# Mutating an antibody against ribosomal protein eL22

The target is eL22, a protein of the eukaryotic large ribosomal subunit. The site combines loops with parts of helices and strands, and the binder is an antibody Fv.

Target sequence: MSRGGSAGPAGAKGGKKKGATTFTIDCSKPVEDKIMDIASLEKFLQERIKVAGGKPGALGDAVTVSRDKNKITVTSEGPFSKRYLKYLTKKYLKKHNVRDWLRVIASNKERNVYELRYFNIAEKEGEEEE

Starting binder: VH: QVQLVQSGAEVKKPGASVKVSCKASGYTFTNSLIHWVRQAPGQGLEWIGYIIVYKGRAYYNQKFKNRVTMTRDTSTSTAYMELSRLRSEDTAVYYCARSSLRSIRSIFRIDIWGQGTTLTVSS VL: DIQMTQSPSSLSASVGDRVTITCKASQSNSYNLSSRLNWYQQKPGKAPKLLIYAASSLQSGVPSRFSGSGSGTDFTLTISPVQAEDFATYYCQQASLTHYTFGAGTKLELK

In silico complex, binder last:
């Protein structure tokens, strides 16, 4: 992570002390389709994220992992890489044998947002009517 | 019409290998999963695995993990299952079967089945 | 992996009867099994044929006397009225993205 943190009041021009940065993983599609348990991803990230040379899962006040409905939110008070979050999310998908079906895609609309999308499945999906 | 046509019956000795073929017609072969399912005499259906046709990536039932290989040839629209180190317990009818890749939901059901290939493993 | 328990293992019925076959998954609350629970018919010497998908949706070309219901871990296939051609073995089947499981089967015999 190296993208800017949250905005502070005007005039704060210090060294490296920026506000918190929030990253989101939007899991709506696989969660709504009941092929992914979002609490499982939340727990995995809480247990695997390393902060500033610390042990995995030793987040302290530096990083908070939470979930809101079908989205995971990661808030970091210090340096935290969006790519690192993508890496860990891919590792989760591989561990749960869904990597061939789901990919982690950066959102076109919102900075610091990843979406879980299915690989190129045919457009005439799901709603096969009787 | 959509169909899967399998290779003919096989007789093998213990320790040998068998390779069964499954030729698809009437649909876009690459838009499917091909499952292999077996049925021992008088027994129920046992799922062996599937191959994602466009990727060539297979997922296997752990029971068979070190003895089965699934492949395909997209130029001939043919899927293959090879089972090695055969035992008498492998005597069964082996079916190939299709799930459509129309949607994530369609992959969970198996809508087209081949006619089956009888494998007999005996001394 | 989820195991599927079918009951009964066999049953006898007359033409015109209503029969019910049940299928129970070993896990609750793991997945939405309704979207991934299917029923198949297999006649002697023939390949299985898909009857019902997504617990309750009728496959094209299958007579409406077949119906499916259920949710959570408990699912039912109903045949009403039974016809002579329904003599067969019936299997339920569940799937995840990487593993598929069939029930042991229920043999329907005509009296």
């Amino acid at each position: 992570m190296s993208r800017g943190g949250s905005a502070g009041p005007a005039g704060a021009k210090g060294g490296k002390k920026k506000g918190a940065t929030t990253f989101t993983i939007d899991c709506s599609k696989p969660v709504e389709d009941k092929i992914m348990d979002i609490a499982s991803l939340e727990k995995f990230l809480q247990e695997r994220i390393k902060v500033a040379g610390g042990k995995p899962g030793a987040l302290g006040d530096a990083v908070t992992v939470s979930r809101d409905k079908n989205k995971i939110t990661v808030t970091s008070e210090g340096p935290f890489s969006k790519r690192y979050l993508k890496y860990l999310t891919k590792k989760y998908l591989k561990k749960h044998n869904v990597r061939d079906w789901l990919r982690v895609i950066a959102s076109n609309k919102e900075r610091n947002v990843y979406e879980l999308r299915y690989f190129n499945i045919a457009e005439k999906e799901g709603e096969e009517e009787e | 019409q959509v169909q899967l046509v399998q290779s003919g019956a096989e007789v093998k000795k213990p320790g040998a290998s068998v390779k069964v073929s499954c030729k698809a017609s009437g649909y876009t072969f690459t838009n499917s999963l091909i499952h292999w399912v077996r049925q021992a005499p008088g027994q129920g259906l046992e799922w062996i695995g599937y191959i994602i046709v466009y990727k060539g990536r297979a997922y296997y039932n752990q029971k068979f993990k070190n003895r089965v290989t699934m492949t395909r040839d997209t130029s001939t629209s043919t899927a293959y299952m090879e089972l090695s180190r055969l035992r008498s317990e492998d005597t069964a009818v082996y079916y190939c079967a299709r799930s459509s890749l129309r949607s994530i939901r369609s992959i969970f059901r198996i809508d087209i089945w081949g006619q089956g290939t009888t494998l007999t493993v005996s001394s | 992996d989820i195991q599927m328990t079918q009951s009964p293992s066999s049953l006898s019925a007359s033409v015109g009867d209503r029969v019910t076959i049940t299928c129970k998954a070993s896990q609750s609350n793991s997945y939405n099994l309704s979207s991934r629970l299917n029923w198949y018919q297999q006649k002697p010497g023939k390949a299985p044929k898909l009857l019902i998908y997504a617990a309750s949706s009728l496959q094209s070309g299958v007579p409406s006397r077949f119906s499916g219901s259920g949710s959570g871990t408990d699912f039912t296939l109903t045949i009403s009225p039974v016809q002579a051609e329904d003599f067969a073995t019936y299997y339920c089947q569940q799937a995840s993205l990487t593993h598929y499981t069939f029930g042991a089967g229920t043999k329907l015999e005509l009296k």

The starting antibody meets two main stretches of the target, Asp33 to Ile35 and Asn97 to Trp101, each mixing charged and hydrophobic side chains. Antibody residues carry H: (heavy) or L: (light), target residues have no prefix, and numbering is sequential along each chain. All structures and outcomes here are computed, not measured.

## H:I104W/L:L58T

H:Ile104 in CDR-H3 rests against Trp101 and Tyr118, while L:Leu58 in CDR-L2 makes no lasting target contact. What happens with tryptophan and threonine, respectively?

Result: The candidate ranks worse than the start, which remains the current lead. No reliable complex emerges. Tryptophan may crowd the target's aromatic rings, but the two mutations cannot be judged separately.

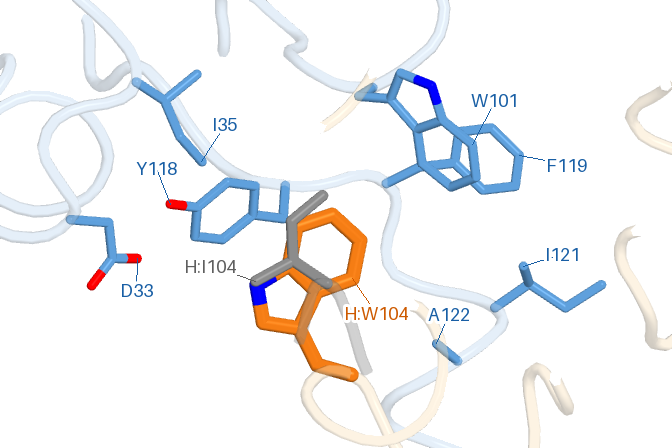
H:I104W near Trp101 and Tyr118, with the old side chain gray, the new one orange and target residues blue. Here and below, any dashes link polar atoms that lie close in one sampled model; only those that persist from model to model count as bonds in the text.

## H:K55G/H:R105G

H:Lys55 in CDR-H2 forms a salt bridge with Asp100, and H:Arg105 in CDR-H3 forms one with Asp33. How does glycine fare at both positions?

Result: The calculation disfavors the pair, and it is dropped. The binding geometry is uncertain. Glycine removes both charges and loosens the backbone, either of which could be costly.

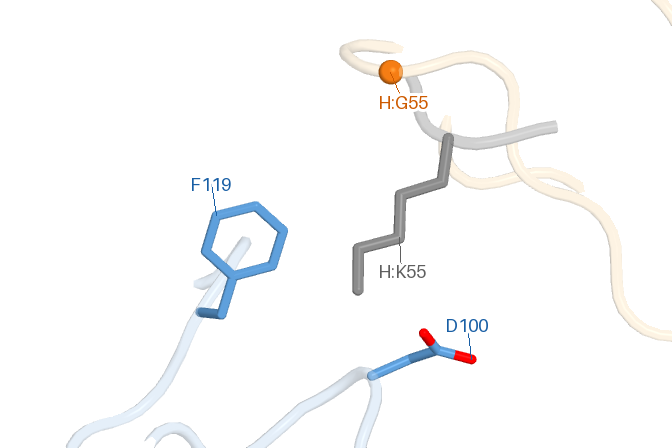
H:K55G beside Asp100 and Phe119.

## H:R105T/L:N32F

H:Arg105 pairs with Asp33, and L:Asn32 in CDR-L1 lies against Lys34. What do threonine and phenylalanine do in their places?

Result: The change is predicted to be neutral, so the current lead stays. The antibody shifts, with H:Thr105 touching Asp33 and L:Phe32 lying along Lys34, Ile35, Met36 and Asp37. Added packing may offset the lost salt bridge.

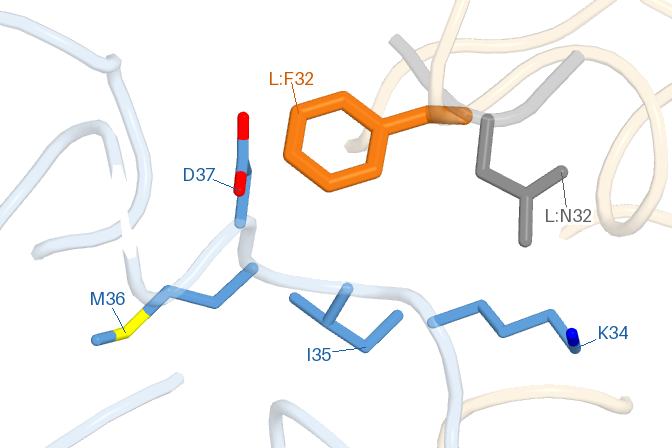
L:N32F beside Lys34 through Asp37, with the old binder overlaid on the new pose.

## H:L33W

H:Leu33 in CDR-H1 contacts Trp101. What if it becomes a tryptophan itself?

Result: This mutation is predicted to be deleterious and is discarded. The complex cannot be placed with confidence, but a plausible reading is that the space beside Trp101 is too small for a second indole ring.

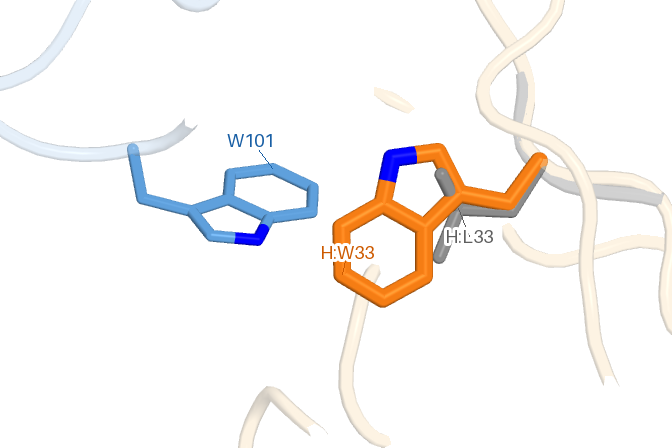
H:L33W beside Trp101, with the variant overlaid on the earlier design's pose.

## H:I107P/L:R36Y

H:Ile107 in CDR-H3 also presses against Trp101, whereas L:Arg36 in CDR-L1 only grazes Lys34 and Ile35. How do proline and tyrosine compare?

Result: They rank worse and are not kept. There is no dependable structure to inspect. Proline could distort CDR-H3 beside Trp101, though the tyrosine may also contribute.

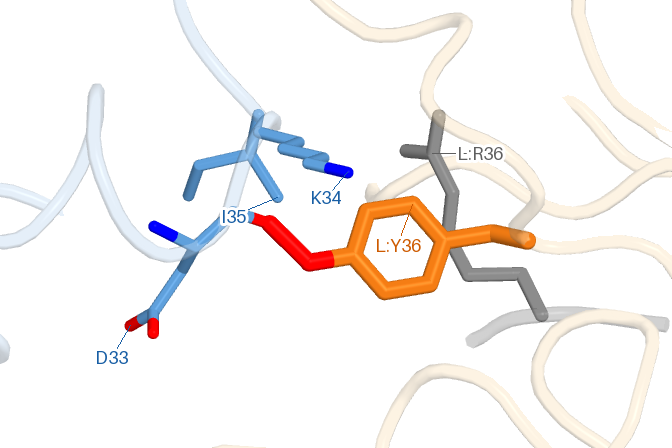
L:R36Y near Asp33, Lys34 and Ile35.

## H:R57N

H:Arg57 in CDR-H2 lies against Asp100 and forms a salt bridge with it. What follows from substituting uncharged asparagine?

Result: The ranking is essentially unchanged, and the current lead keeps its arginine. H:Asn57 still touches Asp100 and now hydrogen-bonds to it, suggesting that a neutral polar partner suffices here.

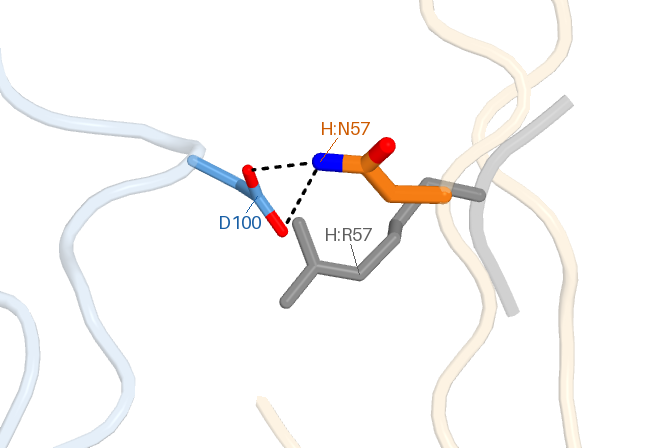
H:R57N next to Asp100.

## H:A58T/H:R105L

H:Ala58 in CDR-H2 has no persistent target contact, while H:Arg105 bridges to Asp33. What is the effect of threonine and leucine?

Result: The candidate ranks about level with the current lead and is set aside. H:Thr58 stays off the target, and H:Leu105 rests against Asp33. Again, the charge at H:105 appears dispensable when a side chain maintains contact.

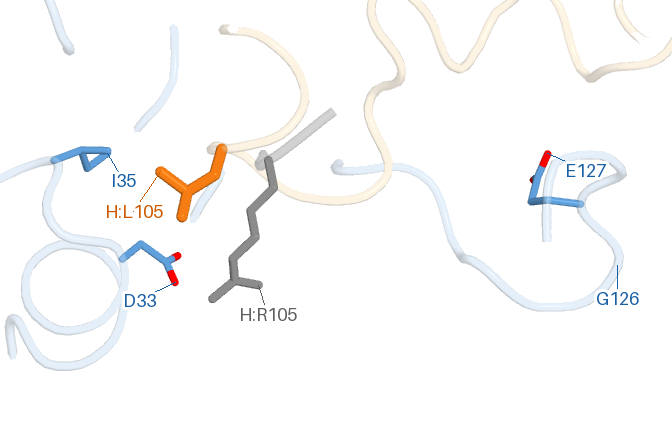
H:R105L near Asp33 and Ile35.

## H:Y50V/H:S103M

H:Tyr50 in CDR-H2 flanks Trp101, and H:Ser103 in CDR-H3 brushes Ile121. How does the design respond to a smaller valine and a longer methionine?

Result: The calculation shows no clear preference, so neither is adopted. Neither new residue holds a target contact, and L:Asn32 leaves Lys34. Gains elsewhere may compensate: H:Tyr54 hydrogen-bonds to the Asp100 backbone, and H:Ile104 and H:Arg105 settle against Asp33.

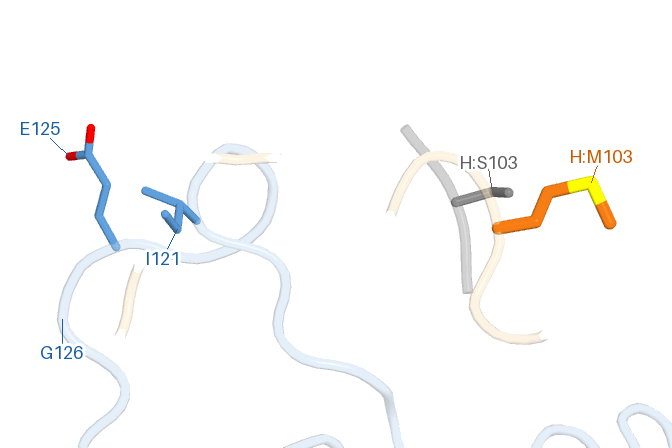
H:S103M with Ile121, Glu125 and Gly126.

## H:R57K/L:T98H

H:Arg57 pairs with Asp100, and L:Thr98 in CDR-L3 touches Asn97. What changes with lysine and histidine?

Result: The pair is predicted to be neutral, leaving the current lead in place. H:Lys57 preserves the salt bridge. L:His98 contacts Asn97 and Trp101 and hydrogen-bonds to the Asn97 backbone. Why these additions bring no gain is unclear.

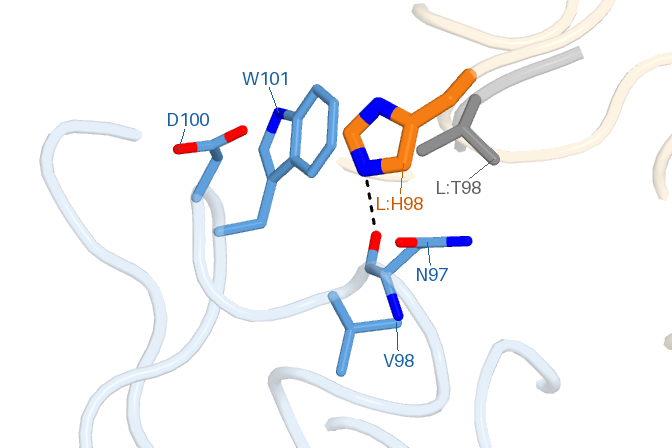
L:T98H among Asn97, Val98, Asp100 and Trp101.

## H:L101F/H:R102K

In CDR-H3, H:Leu101 sits against Trp101, while H:Arg102 skims Ile121, Lys124 and Glu128. Where do phenylalanine and lysine leave the design?

Result: It ranks about the same, and the pair is not carried forward. H:Phe101 reaches both Trp101 and Ile121, and H:Lys102 forms salt bridges with Glu125 and Glu128. These lie in the target's probably flexible acidic tail, where ion pairs may be worth little.

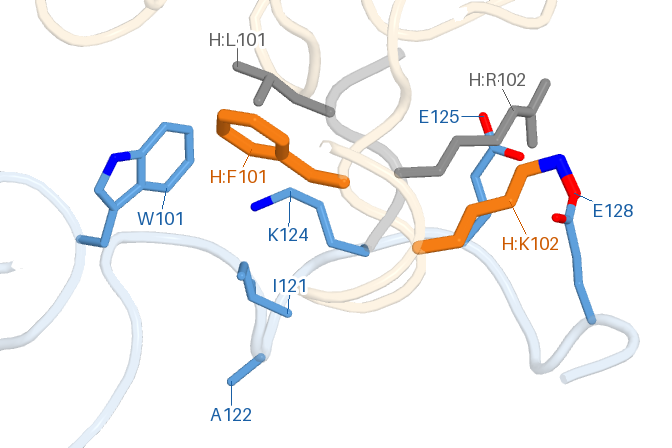
H:L101F/H:R102K with Trp101, Ile121, Glu125 and Glu128.

## H:Y59H/H:R102H

H:Tyr59 in CDR-H2 touches and hydrogen-bonds to Asp100, while H:Arg102 makes only glancing contacts toward the tail. What if both become histidine?

Result: The candidate ranks better and becomes the current lead. H:His59 hydrogen-bonds to both Asn97 and Asp100, while H:His102 has no stable contact. The antibody repositions, and H:Tyr50 and the L:Leu97 backbone gain hydrogen bonds to Trp101. The compact H:His59 may allow a closer polar fit, although neither mutation is tested alone.

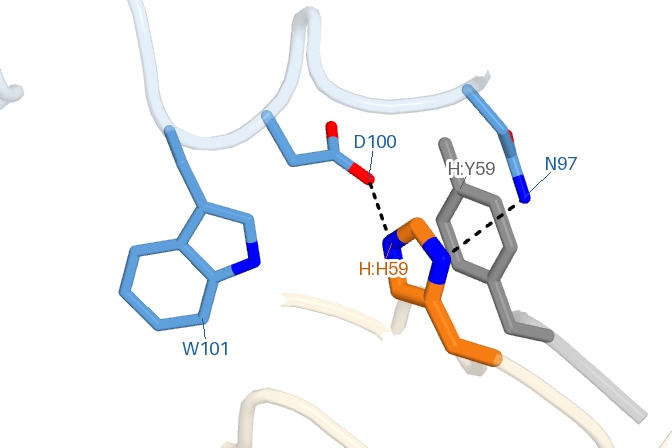
H:Y59H with Asn97, Asp100 and Trp101.

## H:R105L/L:N32F

In the new current lead, H:Arg105 still pairs with Asp33 and L:Asn32 still touches Lys34. How do leucine and phenylalanine fare in this setting?

Result: The calculation favors them, and both join the current lead. H:Leu105 lies against Asp33, and in a shifted pose L:Phe32 nestles among Met36, Tyr92, His96, Val98 and Leu102. Burying a ring in this largely hydrophobic pocket is a plausible source of the gain. Yet each mutation appeared earlier in a neutral pair, and the phenylalanine then sat elsewhere, so the benefit seems to depend on context.

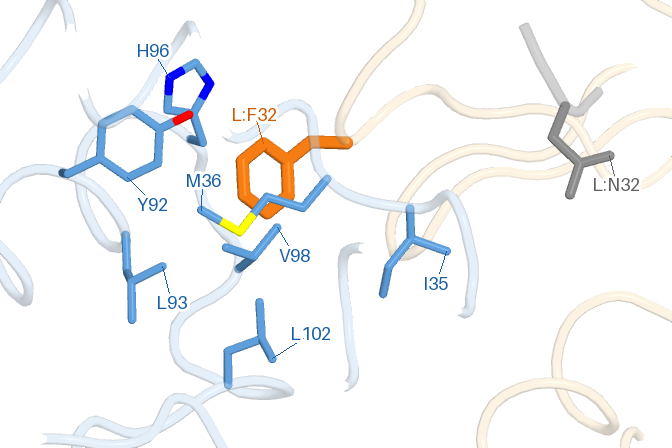
L:N32F among Met36, Tyr92, His96, Val98 and Leu102, with the old binder overlaid on the new pose.

## H:I107L

H:Ile107 contacts Trp101. Does it matter if its isomer, leucine, takes over?

Result: The swap is predicted to be deleterious, so isoleucine stays. Leucine still touches Trp101, and the contacts alone do not explain the loss. Isoleucine's branch near the backbone may better suit the loop's shape.

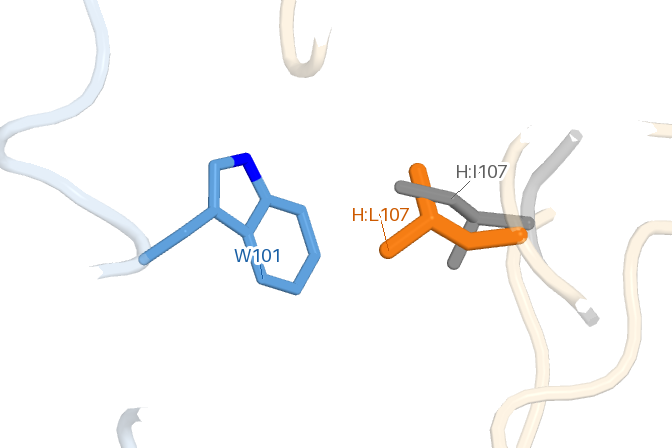
H:I107L beside Trp101.

## H:S103G/L:S34R

H:Ser103 lightly touches Ile121, and L:Ser34 in CDR-L1 just reaches Lys34 and Ile35. What comes of glycine and arginine here?

Result: This candidate ranks far worse and is rejected. The pose moves, and neither new residue keeps a target contact. Glycine may make CDR-H3 too flexible, or arginine may sit poorly near the positive Lys34; the two effects cannot be separated.

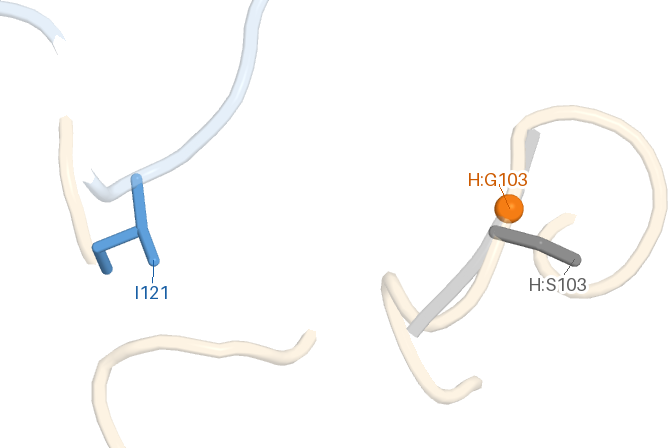
H:S103G near Ile121.

## H:S34 on the light chain: L:S34L

L:Ser34 sits at the fringe of Lys34 and Ile35. What does leucine do there as the only mutation?

Result: It is predicted to be beneficial and enters the current lead. L:Leu34 packs against Ile35, and backbone-to-backbone hydrogen bonds appear between L:Tyr31 and Asp37 and between L:Leu33 and Ile35. The hydrophobic contact probably helps align CDR-L1 with the target loop.

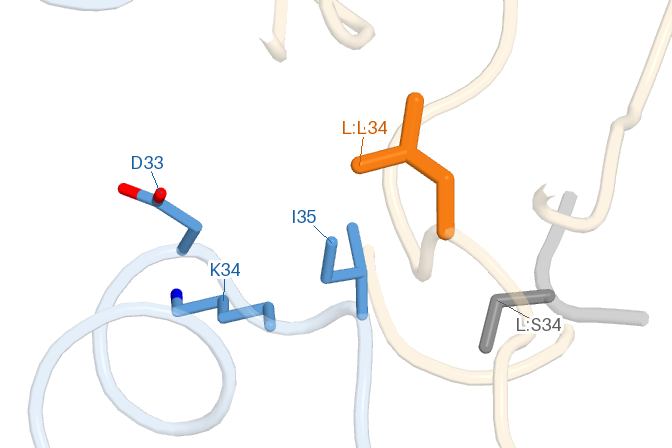
L:S34L beside Asp33, Lys34 and Ile35.

## L:F32V

L:Phe32 occupies the pocket formed by Met36, Tyr92, His96, Val98 and Leu102. How does valine, also hydrophobic but smaller, compare?

Result: Valine is disfavored by the calculation, so phenylalanine remains. L:Val32 leaves the pocket and merely grazes Lys34, the pose shifts, and L:Tyr31 loses its hold on Asp37. Valine seems too short to anchor the loop.

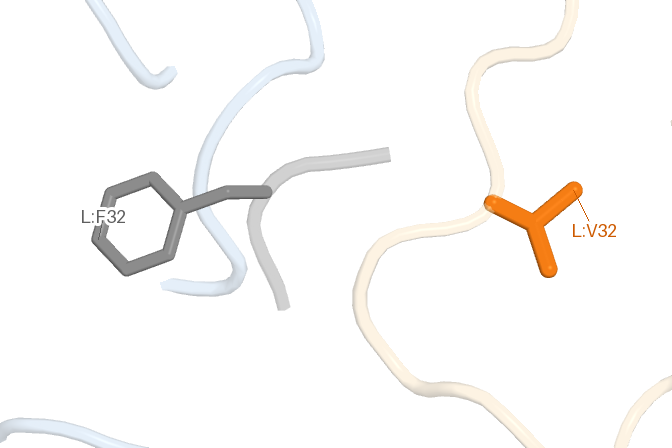
L:F32V, with the old binder overlaid on the new pose and no target residue near enough to draw.

## The design with H:Y59H/H:R102H/H:R105L/L:N32F/L:S34L

The best design carries these five mutations. It ranks far better than the start, and its interface is predicted with confidence.

Final binder: VH: QVQLVQSGAEVKKPGASVKVSCKASGYTFTNSLIHWVRQAPGQGLEWIGYIIVYKGRAHYNQKFKNRVTMTRDTSTSTAYMELSRLRSEDTAVYYCARSSLHSILSIFRIDIWGQGTTLTVSS VL: DIQMTQSPSSLSASVGDRVTITCKASQSNSYFLLSRLNWYQQKPGKAPKLLIYAASSLQSGVPSRFSGSGSGTDFTLTISPVQAEDFATYYCQQASLTHYTFGAGTKLELK

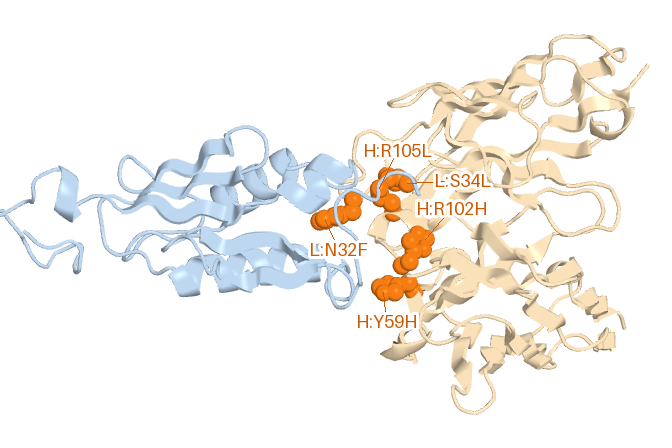
The final complex, with the target pale blue, the binder pale orange and the mutated side chains as orange spheres.

## What eL22 wants from a binder

The predictions favor a closely fitted hydrophobic collar around Trp101, built from H:Leu33, H:Tyr50, H:Ile52, H:Leu101, H:Ile104, H:Ile107 and L:Leu97. Beside it, they favor polar partners for Asp100: H:Lys55, a hydrogen-bonding or positive residue at H:57, and H:His59, which also reaches Asn97.

In CDR-L1, they favor an aromatic ring at L:32 to fill the pocket by Met36 and Tyr92, and leucine at L:34 against Ile35, with the two loop backbones hydrogen-bonded together. H:105 needs no positive charge despite facing Asp33. The final model also has salt bridges from L:Arg36 to Glu129 and from H:Arg109 to Glu130, though no candidate isolates their value.

The clearest changes to avoid are tryptophan at H:33, leucine at H:107 and valine at L:32, each disfavored alone. Glycine or proline in the heavy-chain loops, tryptophan at H:104 and arginine at L:34 also warrant caution, although that evidence comes only from paired mutations.